Q: The target is a cyclase from Cryobacterium lactosi: MSVSFECATESVLPPERLFDLARDISAHTDSMSGFRETAVSGVRSGLIGLNEEVTWRAWHFGLPLRMTSRITTMSPPERFSDEQTRGPFRFFTHEHEFRPHGDGTLMIDRVSFAAPLGFLGRLVERLVLASYMRRLIEQRNSYLQGIVR

The starting minibinder has 92 residues: HSPTAEEVAEKAAEVMEKLKVVEKGAEEVLAEIEGDDEELEELAKMLLFFVRLLRAAGPGNDAKVVEAYQIAVEQIKKVARELLERYRRRRQ

This is the structural model for those sequences.
């Protein structure tokens, strides 16, 4: 069984700019600096493209956790998707969509995942883990939203 | 017969105390595995992450969430035992 959520974020930047910011490895690590996130293999800086991978290392609750993600679909400047290929989840998928909205963009993030089998009950997974993951996505999105030039 | 707010708060406090004990247990499992079995080490780290996440979030005063926490505590204890048993079996 999976857990899913969706975030919507408004930005003054046009879709083309925000699409590239969302796949900029340096922007991602900057947005998550409080977790000491770094790219340790794969695309370590710049724009990640279709079929490319990045391995993140970040600290959560005093633990260094790693996750490798691969870009599985990409239609510039409208959307791209990534999936975990190695990491702590049973699976993790993230769809990024960038819709024109006035002179700017409505950025939509759709996330779906499951914890490893046997670690959490379904209710805790949906109420606690999903809330934590949503806050991480919203933190990244707030960082990107603050980029106005 | 629904639980009172006082009964829910008491159970919430009890489960949070159990989470402290379970966290210490998970730390001991990770310490025993760390550096020796990469696959089991990653699972032990994820287990400890979940314990710490549950402690940080807390169940509040919602009876259903407190019950879910009680279930999660028992599941975490079971997984910790299974990880350690699997690790020790591999070393034989």
């Amino acid at each position: 069984m999976s857990v899913s959520f969706e975030c919507a974020t408004e930005s003054v930047l046009p879709p083309e700019r925000l699409f590239d910011l969302a796949r900029d490895i340096s922007a991602h690590t900057d947005s998550m600096s409080g977790f000491r996130e770094t790219a340790v293999s794969g695309v370590r800086s710049g724009l990640i493209g279709l079929n490319e991978e990045v391995t993140w290392r970040a600290w959560h609750f005093g633990l260094p956790l790693r996750m490798t993600s691969r870009i599985t679909t990409m239609s510039p400047p409208e959307r791209f998707s990534d999936e975990q290929t190695r990491g702590p989840f049973r699976f993790f998928t993230h769809e990024h969509e960038f819709r024109p909205h006035g002179d700017g963009t409505l950025m939509i993030d759709r996330v779906s995942f499951a914890a490893p089998l046997g670690f959490l009950g379904r209710l805790v997974e949906r109420l606690v883990l999903a809330s934590y993951m949503r806050r991480l996505i919203e933190q990244r999105n707030s960082y990107l939203q603050g980029i106005v030039r | 017969h629904s639980p009172t707010a006082e009964e829910v708060a008491e159970k919430a406090a009890e489960v949070m105390e159990k989470l402290k004990v379970v966290e210490k247990g998970a730390e001991e499992v990770l310490a025993e595995i760390e550096g020796d079995d990469e696959e089991l080490e990653e699972l032990a780290k994820m287990l400890l992450f979940f314990v710490r996440l549950l402690r940080a979030a807390g169940p509040g005063n919602d009876a259903k969430v407190v019950e879910a926490y009680q279930i999660a505590v028992e599941q975490i204890k079971k997984v910790a035992r299974e990880l350690l048993e699997r690790y020790r079996r591999r070393r034989q």

What site does it cover?

A: A largely hydrophobic patch: target residues His60 to Leu65, Pro88, and the loops and helices from Ala115 to Tyr132. The binder's second and third helices face it. All structures and outcomes here are computed, not measured.

Q: What happens with binder swaps Leu43 to Tyr and Phe50 to Trp?

A: Leu43 grazes target Phe119; Phe50 contacts target Ala115, Pro116, Phe119, Leu120 and Leu129. The modelled interface deteriorates sharply. Trp50 loses Pro116 and Tyr43 has no stable partner, so the larger rings may fit poorly.

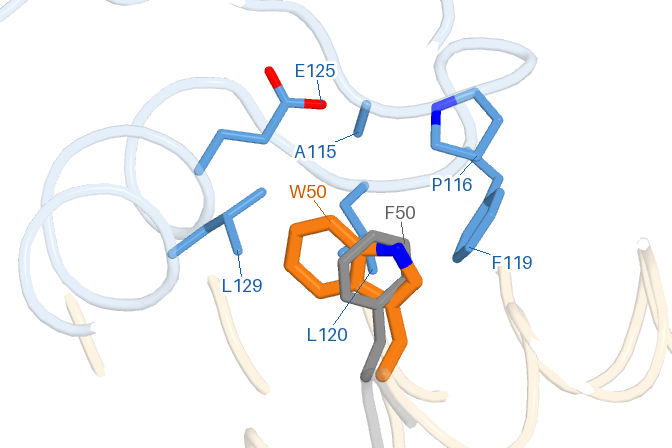
Phe50 to Trp near target Pro116, Phe119 and Leu120, with the old side chain gray, the new orange and the target blue. Only one of the repeated predictions is pictured each time, with dashes for its possible hydrogen bonds; the text counts only contacts that most of the models share.

Q: And Leu43 to Tyr, Leu53 to Met and Ala72 to Tyr?

A: Leu53 meets target Phe61, Val128, Leu129 and Tyr132; the others hardly reach the target. The interface deteriorates greatly. Met53 keeps those partners and Tyr72 gains target Phe119 and Leu120, so contacts offer little explanation.

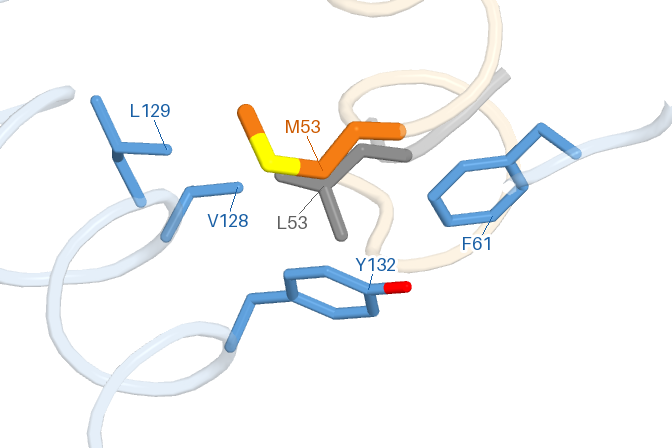
Leu53 to Met beside target Phe61, Val128 and Tyr132.

Q: Phe49 to Trp with Leu54 to Ile?

A: Phe49 lies against target His60, Phe61, Leu65, Leu129 and Tyr132, and Leu54 against target Val124 and Val128. The modelled interface improves, making this the running best. Trp49 trades Phe61 for target Leu63 and Phe89, while Ile54 keeps its partners. The broader ring may help, but neither swap is isolated.

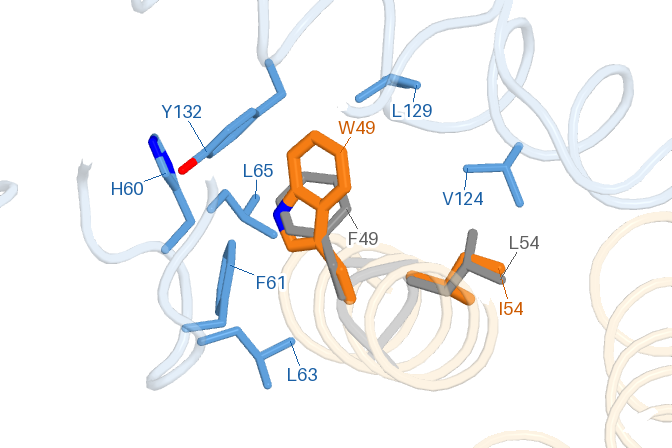
Phe49 to Trp and Leu54 to Ile near target His60, Leu63 and Val124.

Q: From there, Arg52 to Met, Ala68 to Val and Tyr69 to Trp?

A: Arg52 hydrogen-bonds to target Phe61's backbone; the others touch target Leu127. The interface deteriorates severely, leaving no reliable placement. Methionine cannot donate that bond, which may contribute.

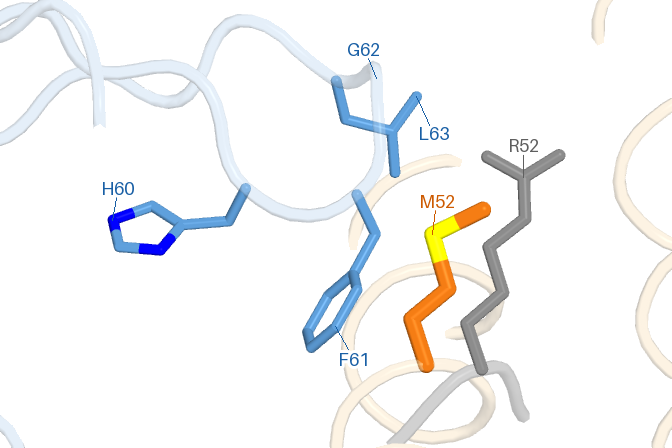
Arg52 to Met beside target Phe61 and Gly62.

Q: What about Leu53 to Pro, Ile54 to Phe and Ala72 to Leu?

A: Leu53 contacts target Phe61 and Tyr132, Ile54 target Val124 and Val128, and Ala72 skims target Leu120 and Leu123. A large deterioration follows, with the pose uncertain. Proline plausibly disrupts the second helix.

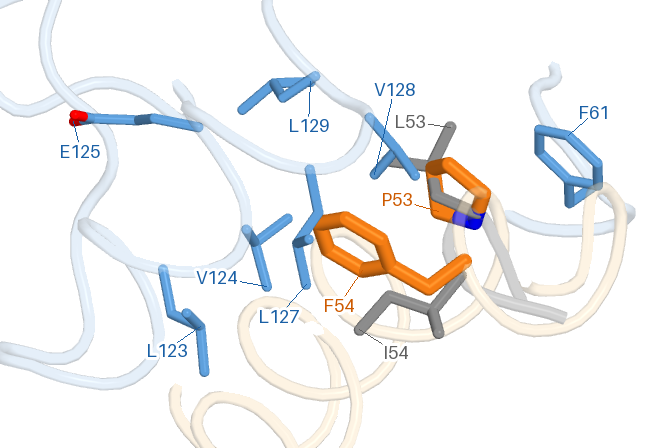
Leu53 to Pro and Ile54 to Phe, overlaid on the earlier pose near target Phe61 and Val128.

Q: Trp49 to Thr, Arg52 to Ile and Ala57 to Tyr?

A: Trp49 spans target strand and helix, Arg52 bonds to target Phe61, and Ala57 touches target Val128. The interface deteriorates markedly. The binder shifts, Thr49 reaches only target Phe61 and Leu65, and the hydrogen bond disappears, probably outweighing Tyr57's new contact with target Ser131.

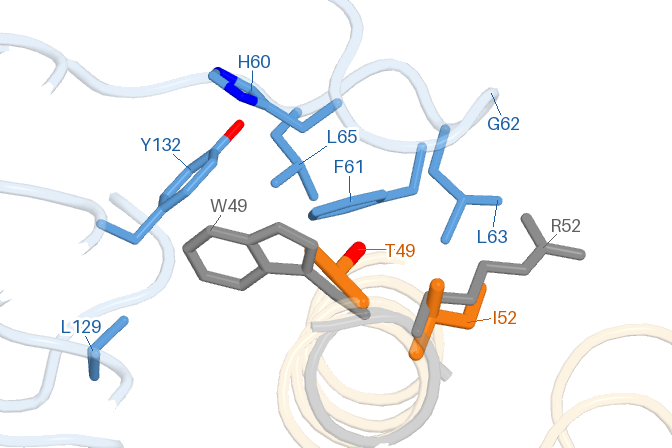
Trp49 to Thr and Arg52 to Ile near target Phe61 and Leu65.

Q: Trp49 to Lys and Ala68 to Tyr?

A: Trp49 sits among mostly nonpolar target residues; Ala68 meets target Leu127. Here the interface deteriorates drastically, without a dependable pose. Burying lysine's charge could be costly.

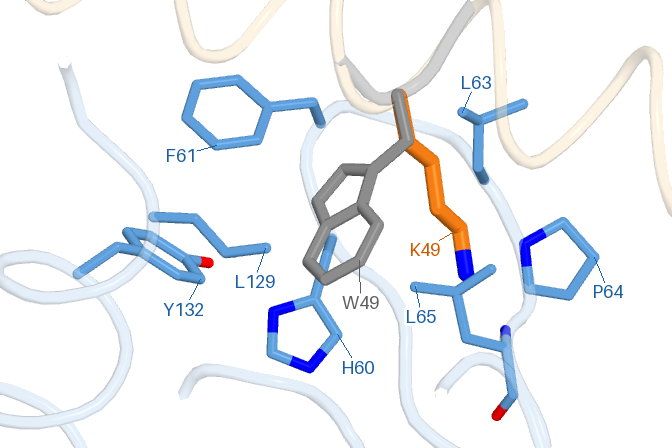
Trp49 to Lys, overlaid on the earlier pose near target Leu65 and Tyr132.

Q: How about Leu47 to Tyr, Ile54 to Leu and Ile71 to Val?

A: Leu47 touches target Leu117, Ile54 target Val124 and Val128, and Ile71 target Leu123. The modelled interface deteriorates steeply. Tyr47 hydrogen-bonds to target Pro116's backbone, but binder Phe50 loses Leu117 and Val124, suggesting disturbed packing.

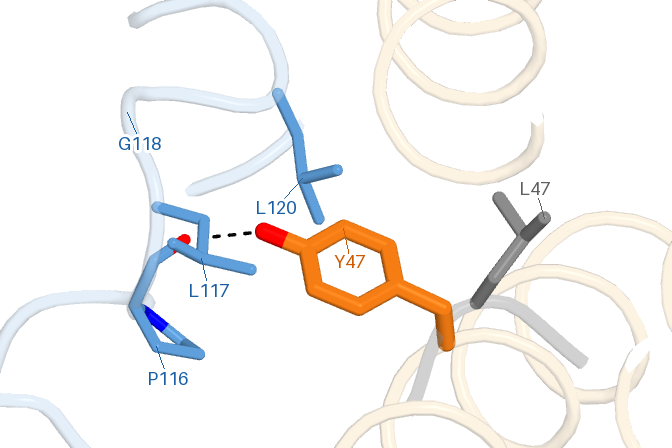
Leu47 to Tyr beside target Pro116, Leu117 and Leu120.

Q: Glu38 to Tyr and Arg52 to Trp?

A: Glu38 forms a salt bridge with target Arg86; Arg52 bonds to target Phe61. Deterioration is severe, and the binder's position is unresolved. Removing both polar links may be responsible.

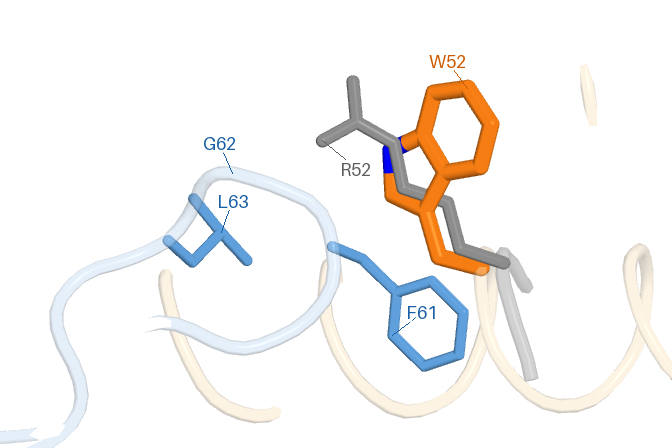
Arg52 to Trp beside target Phe61, Gly62 and Leu63.

Q: Leu43 to Glu, Trp49 to Phe and Ile54 to Leu?

A: Leu43 touches target Leu117, Trp49 the cluster around target Leu65, and Ile54 target Val124 and Val128. The interface improves, and this mutant becomes the running best. Glu43 retains Leu117, Phe49 regains target Phe61, and Leu54 trades Val124 for target Leu127. Two swaps are reversions, so only Glu43 differs from the start; its own contact does not explain the gain.

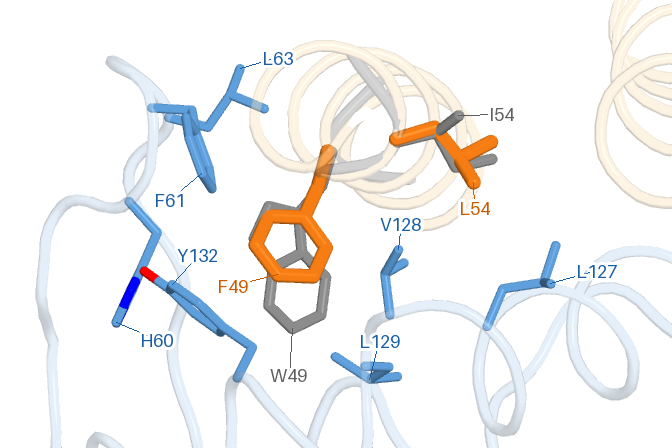
Trp49 to Phe and Ile54 to Leu near target Phe61, Leu127 and Val128.

Q: From there, Leu53 to Phe, Ala68 to Val and Gln75 to Lys?

A: Leu53's partners include target Leu129; Ala68 meets target Leu127, and Gln75 target Phe119 and Leu120. The interface deteriorates greatly. Val68 gains neighbors, but Phe53 loses Leu129 and Lys75 loses Phe119, perhaps because added bulk alters the fit.

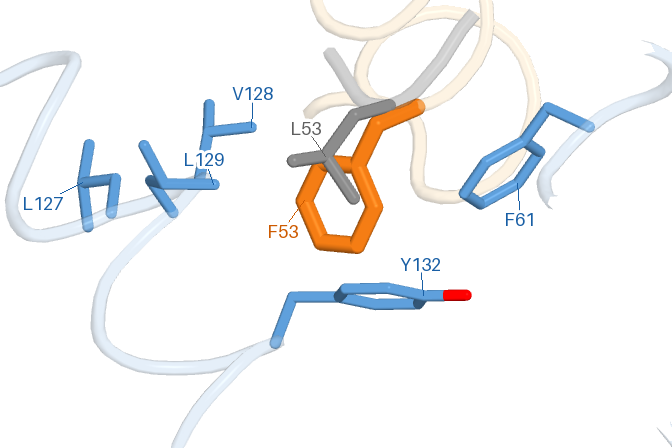
Leu53 to Phe beside target Phe61, Leu129 and Tyr132.

Q: Leu47 to Tyr with Leu54 to Trp?

A: Leu47 rests on target Leu117, Leu54 on target Leu127 and Val128. This brings a sharp deterioration. Trp54 exchanges Leu127 for target Leu120, while binder Glu43 and Phe50 lose Leu117, possibly through crowding.

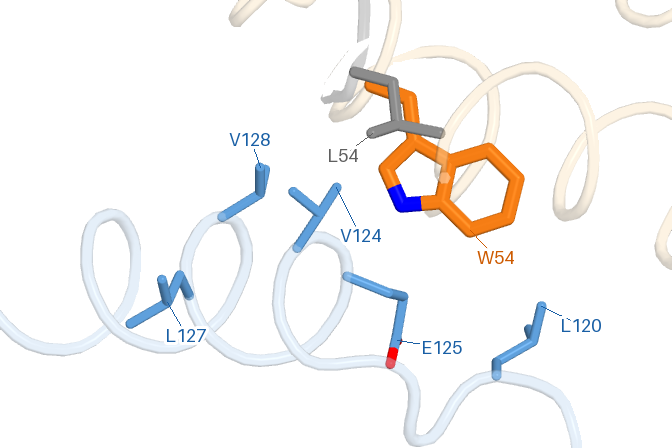
Leu54 to Trp near target Leu120, Leu127 and Val128.

Q: Phe50 to Gln, Leu53 to Gln and Ala72 to Val?

A: Phe50 covers target Pro116, Leu117, Leu120, Gly121 and Val124; Leu53 adjoins target Phe61, and Ala72 makes only glancing contact. The interface deteriorates heavily, and no trustworthy pose emerges. Polar amides probably suit this oily surface poorly.

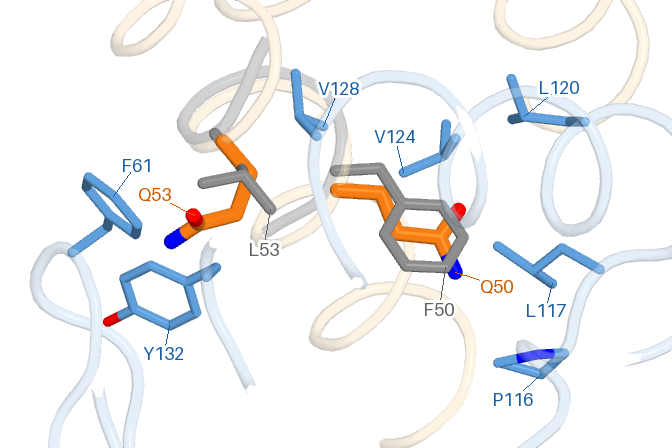
Phe50 to Gln and Leu53 to Gln, overlaid on the earlier pose near target Phe61 and Leu120.

Q: And Phe50 to Pro with Val79 to Leu?

A: Both original residues contact target Leu117 and Leu120. The modelled interface deteriorates sharply. Pro50 keeps only target Val124, and Leu79 only Leu120. Proline likely costs both packing surface and helix stability.

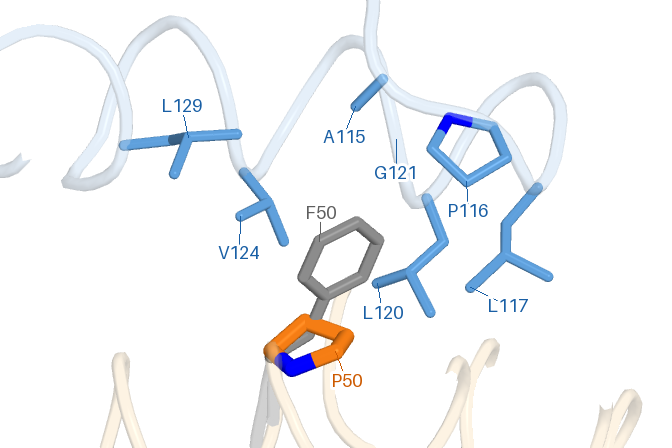
Phe50 to Pro near target Leu117, Leu120 and Val124.

Q: Glu43 to Pro and Phe50 to Tyr?

A: Both touch target Leu117, with Phe50 extending from target Pro116 to Val124. The interface is essentially unchanged, so the running best stays. Pro43 only grazes Leu117; Tyr50 keeps the ring's contacts and hydrogen-bonds to Pro116's backbone. Preserved aromatic packing may explain the tolerance.

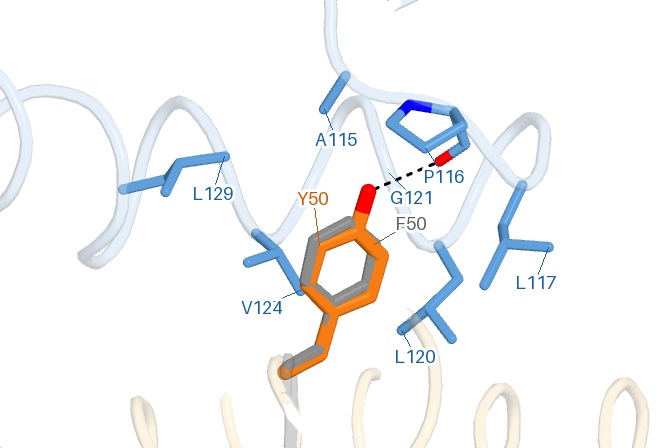
Phe50 to Tyr near target Pro116, Leu117 and Val124.

Q: Leu53 to Ile and Gln75 to Asn?

A: Leu53 meets target Phe61, Val128, Leu129 and Tyr132; Gln75 meets target Phe119 and Leu120. The interface holds level, and neither swap is kept. All those contacts persist, as might be expected from similar chemistry.

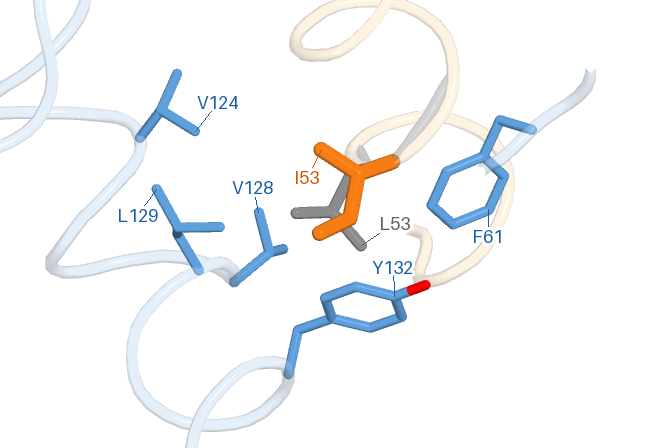
Leu53 to Ile beside target Phe61, Val128 and Tyr132.

Q: Met46 to Ile, Phe49 to Val and Leu54 to Ser?

A: Met46 touches target Pro88 and Pro116, Phe49 bridges target His60 and Tyr132, and Leu54 meets target Leu127 and Val128. The deterioration is large. Ile46 keeps its partners, but Val49 reaches only target Leu63 and Leu65, and Ser54 scarcely makes contact. Shorter side chains probably leave gaps.

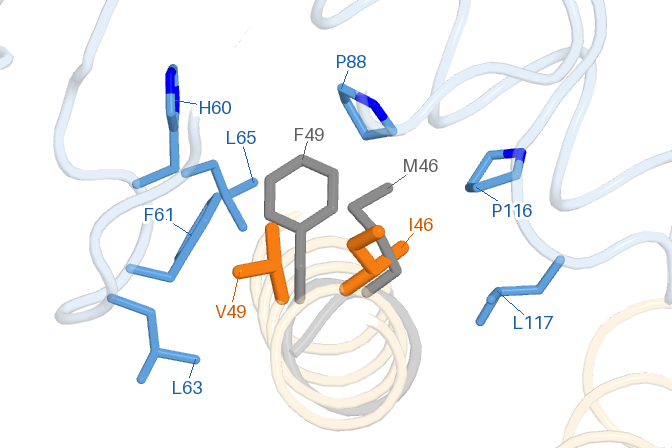
Phe49 to Val and Met46 to Ile near target Leu65, Pro88 and Pro116.

Q: Binder Ala57 to Gly, Gly60 to Thr and Asn61 to Ser?

A: Ala57 touches target Val128; the two loop residues have no lasting contact. The interface stays about the same, and the running best stands. None of the replacements steadily engages the target, suggesting this region is peripheral.

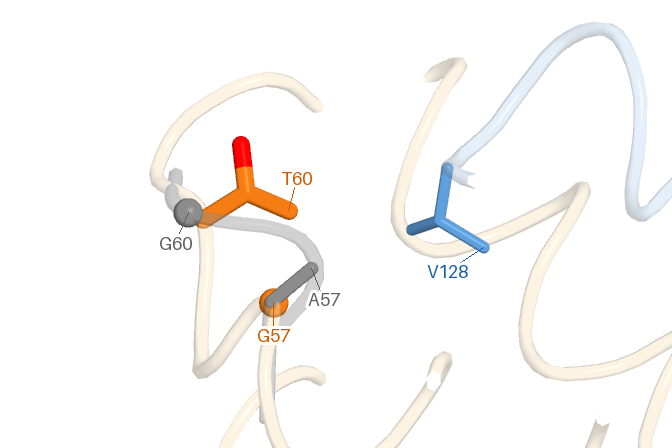
Ala57 to Gly and Gly60 to Thr, shown with target Val128.

Q: Which design is best overall?

A: The one carrying Leu43 to Glu alone: HSPTAEEVAEKAAEVMEKLKVVEKGAEEVLAEIEGDDEELEEEAKMLLFFVRLLRAAGPGNDAKVVEAYQIAVEQIKKVARELLERYRRRRQ

Its modelled interface is confidently placed and improves greatly on the start.

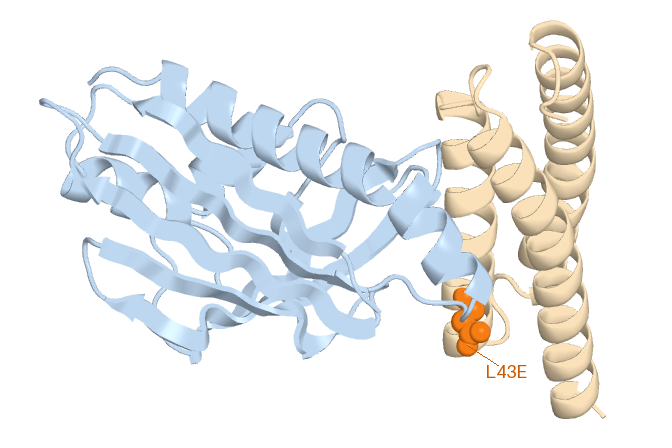
The final complex, with the target pale blue, the binder pale orange and the changed Glu43 side chain as orange spheres.

Q: What does this target want from a binder?

A: The predictions favor a hydrophobic face on the binder's second helix: Phe or Trp at 49, Phe or Tyr at 50, and Leu or Ile at 53 and 54, supported by Met46, Leu47 and Leu48. They favor keeping Arg52 for its bond to the target backbone, Glu over Leu at 43, and small residues at 68 and 72.

They disfavor mutants with nonaromatic residues at 49, Gln or Pro at 50 or 53, Trp at 50, or rings at 43, 47, 53 or 54. Those swaps all come in combinations, so individual blame remains an inference.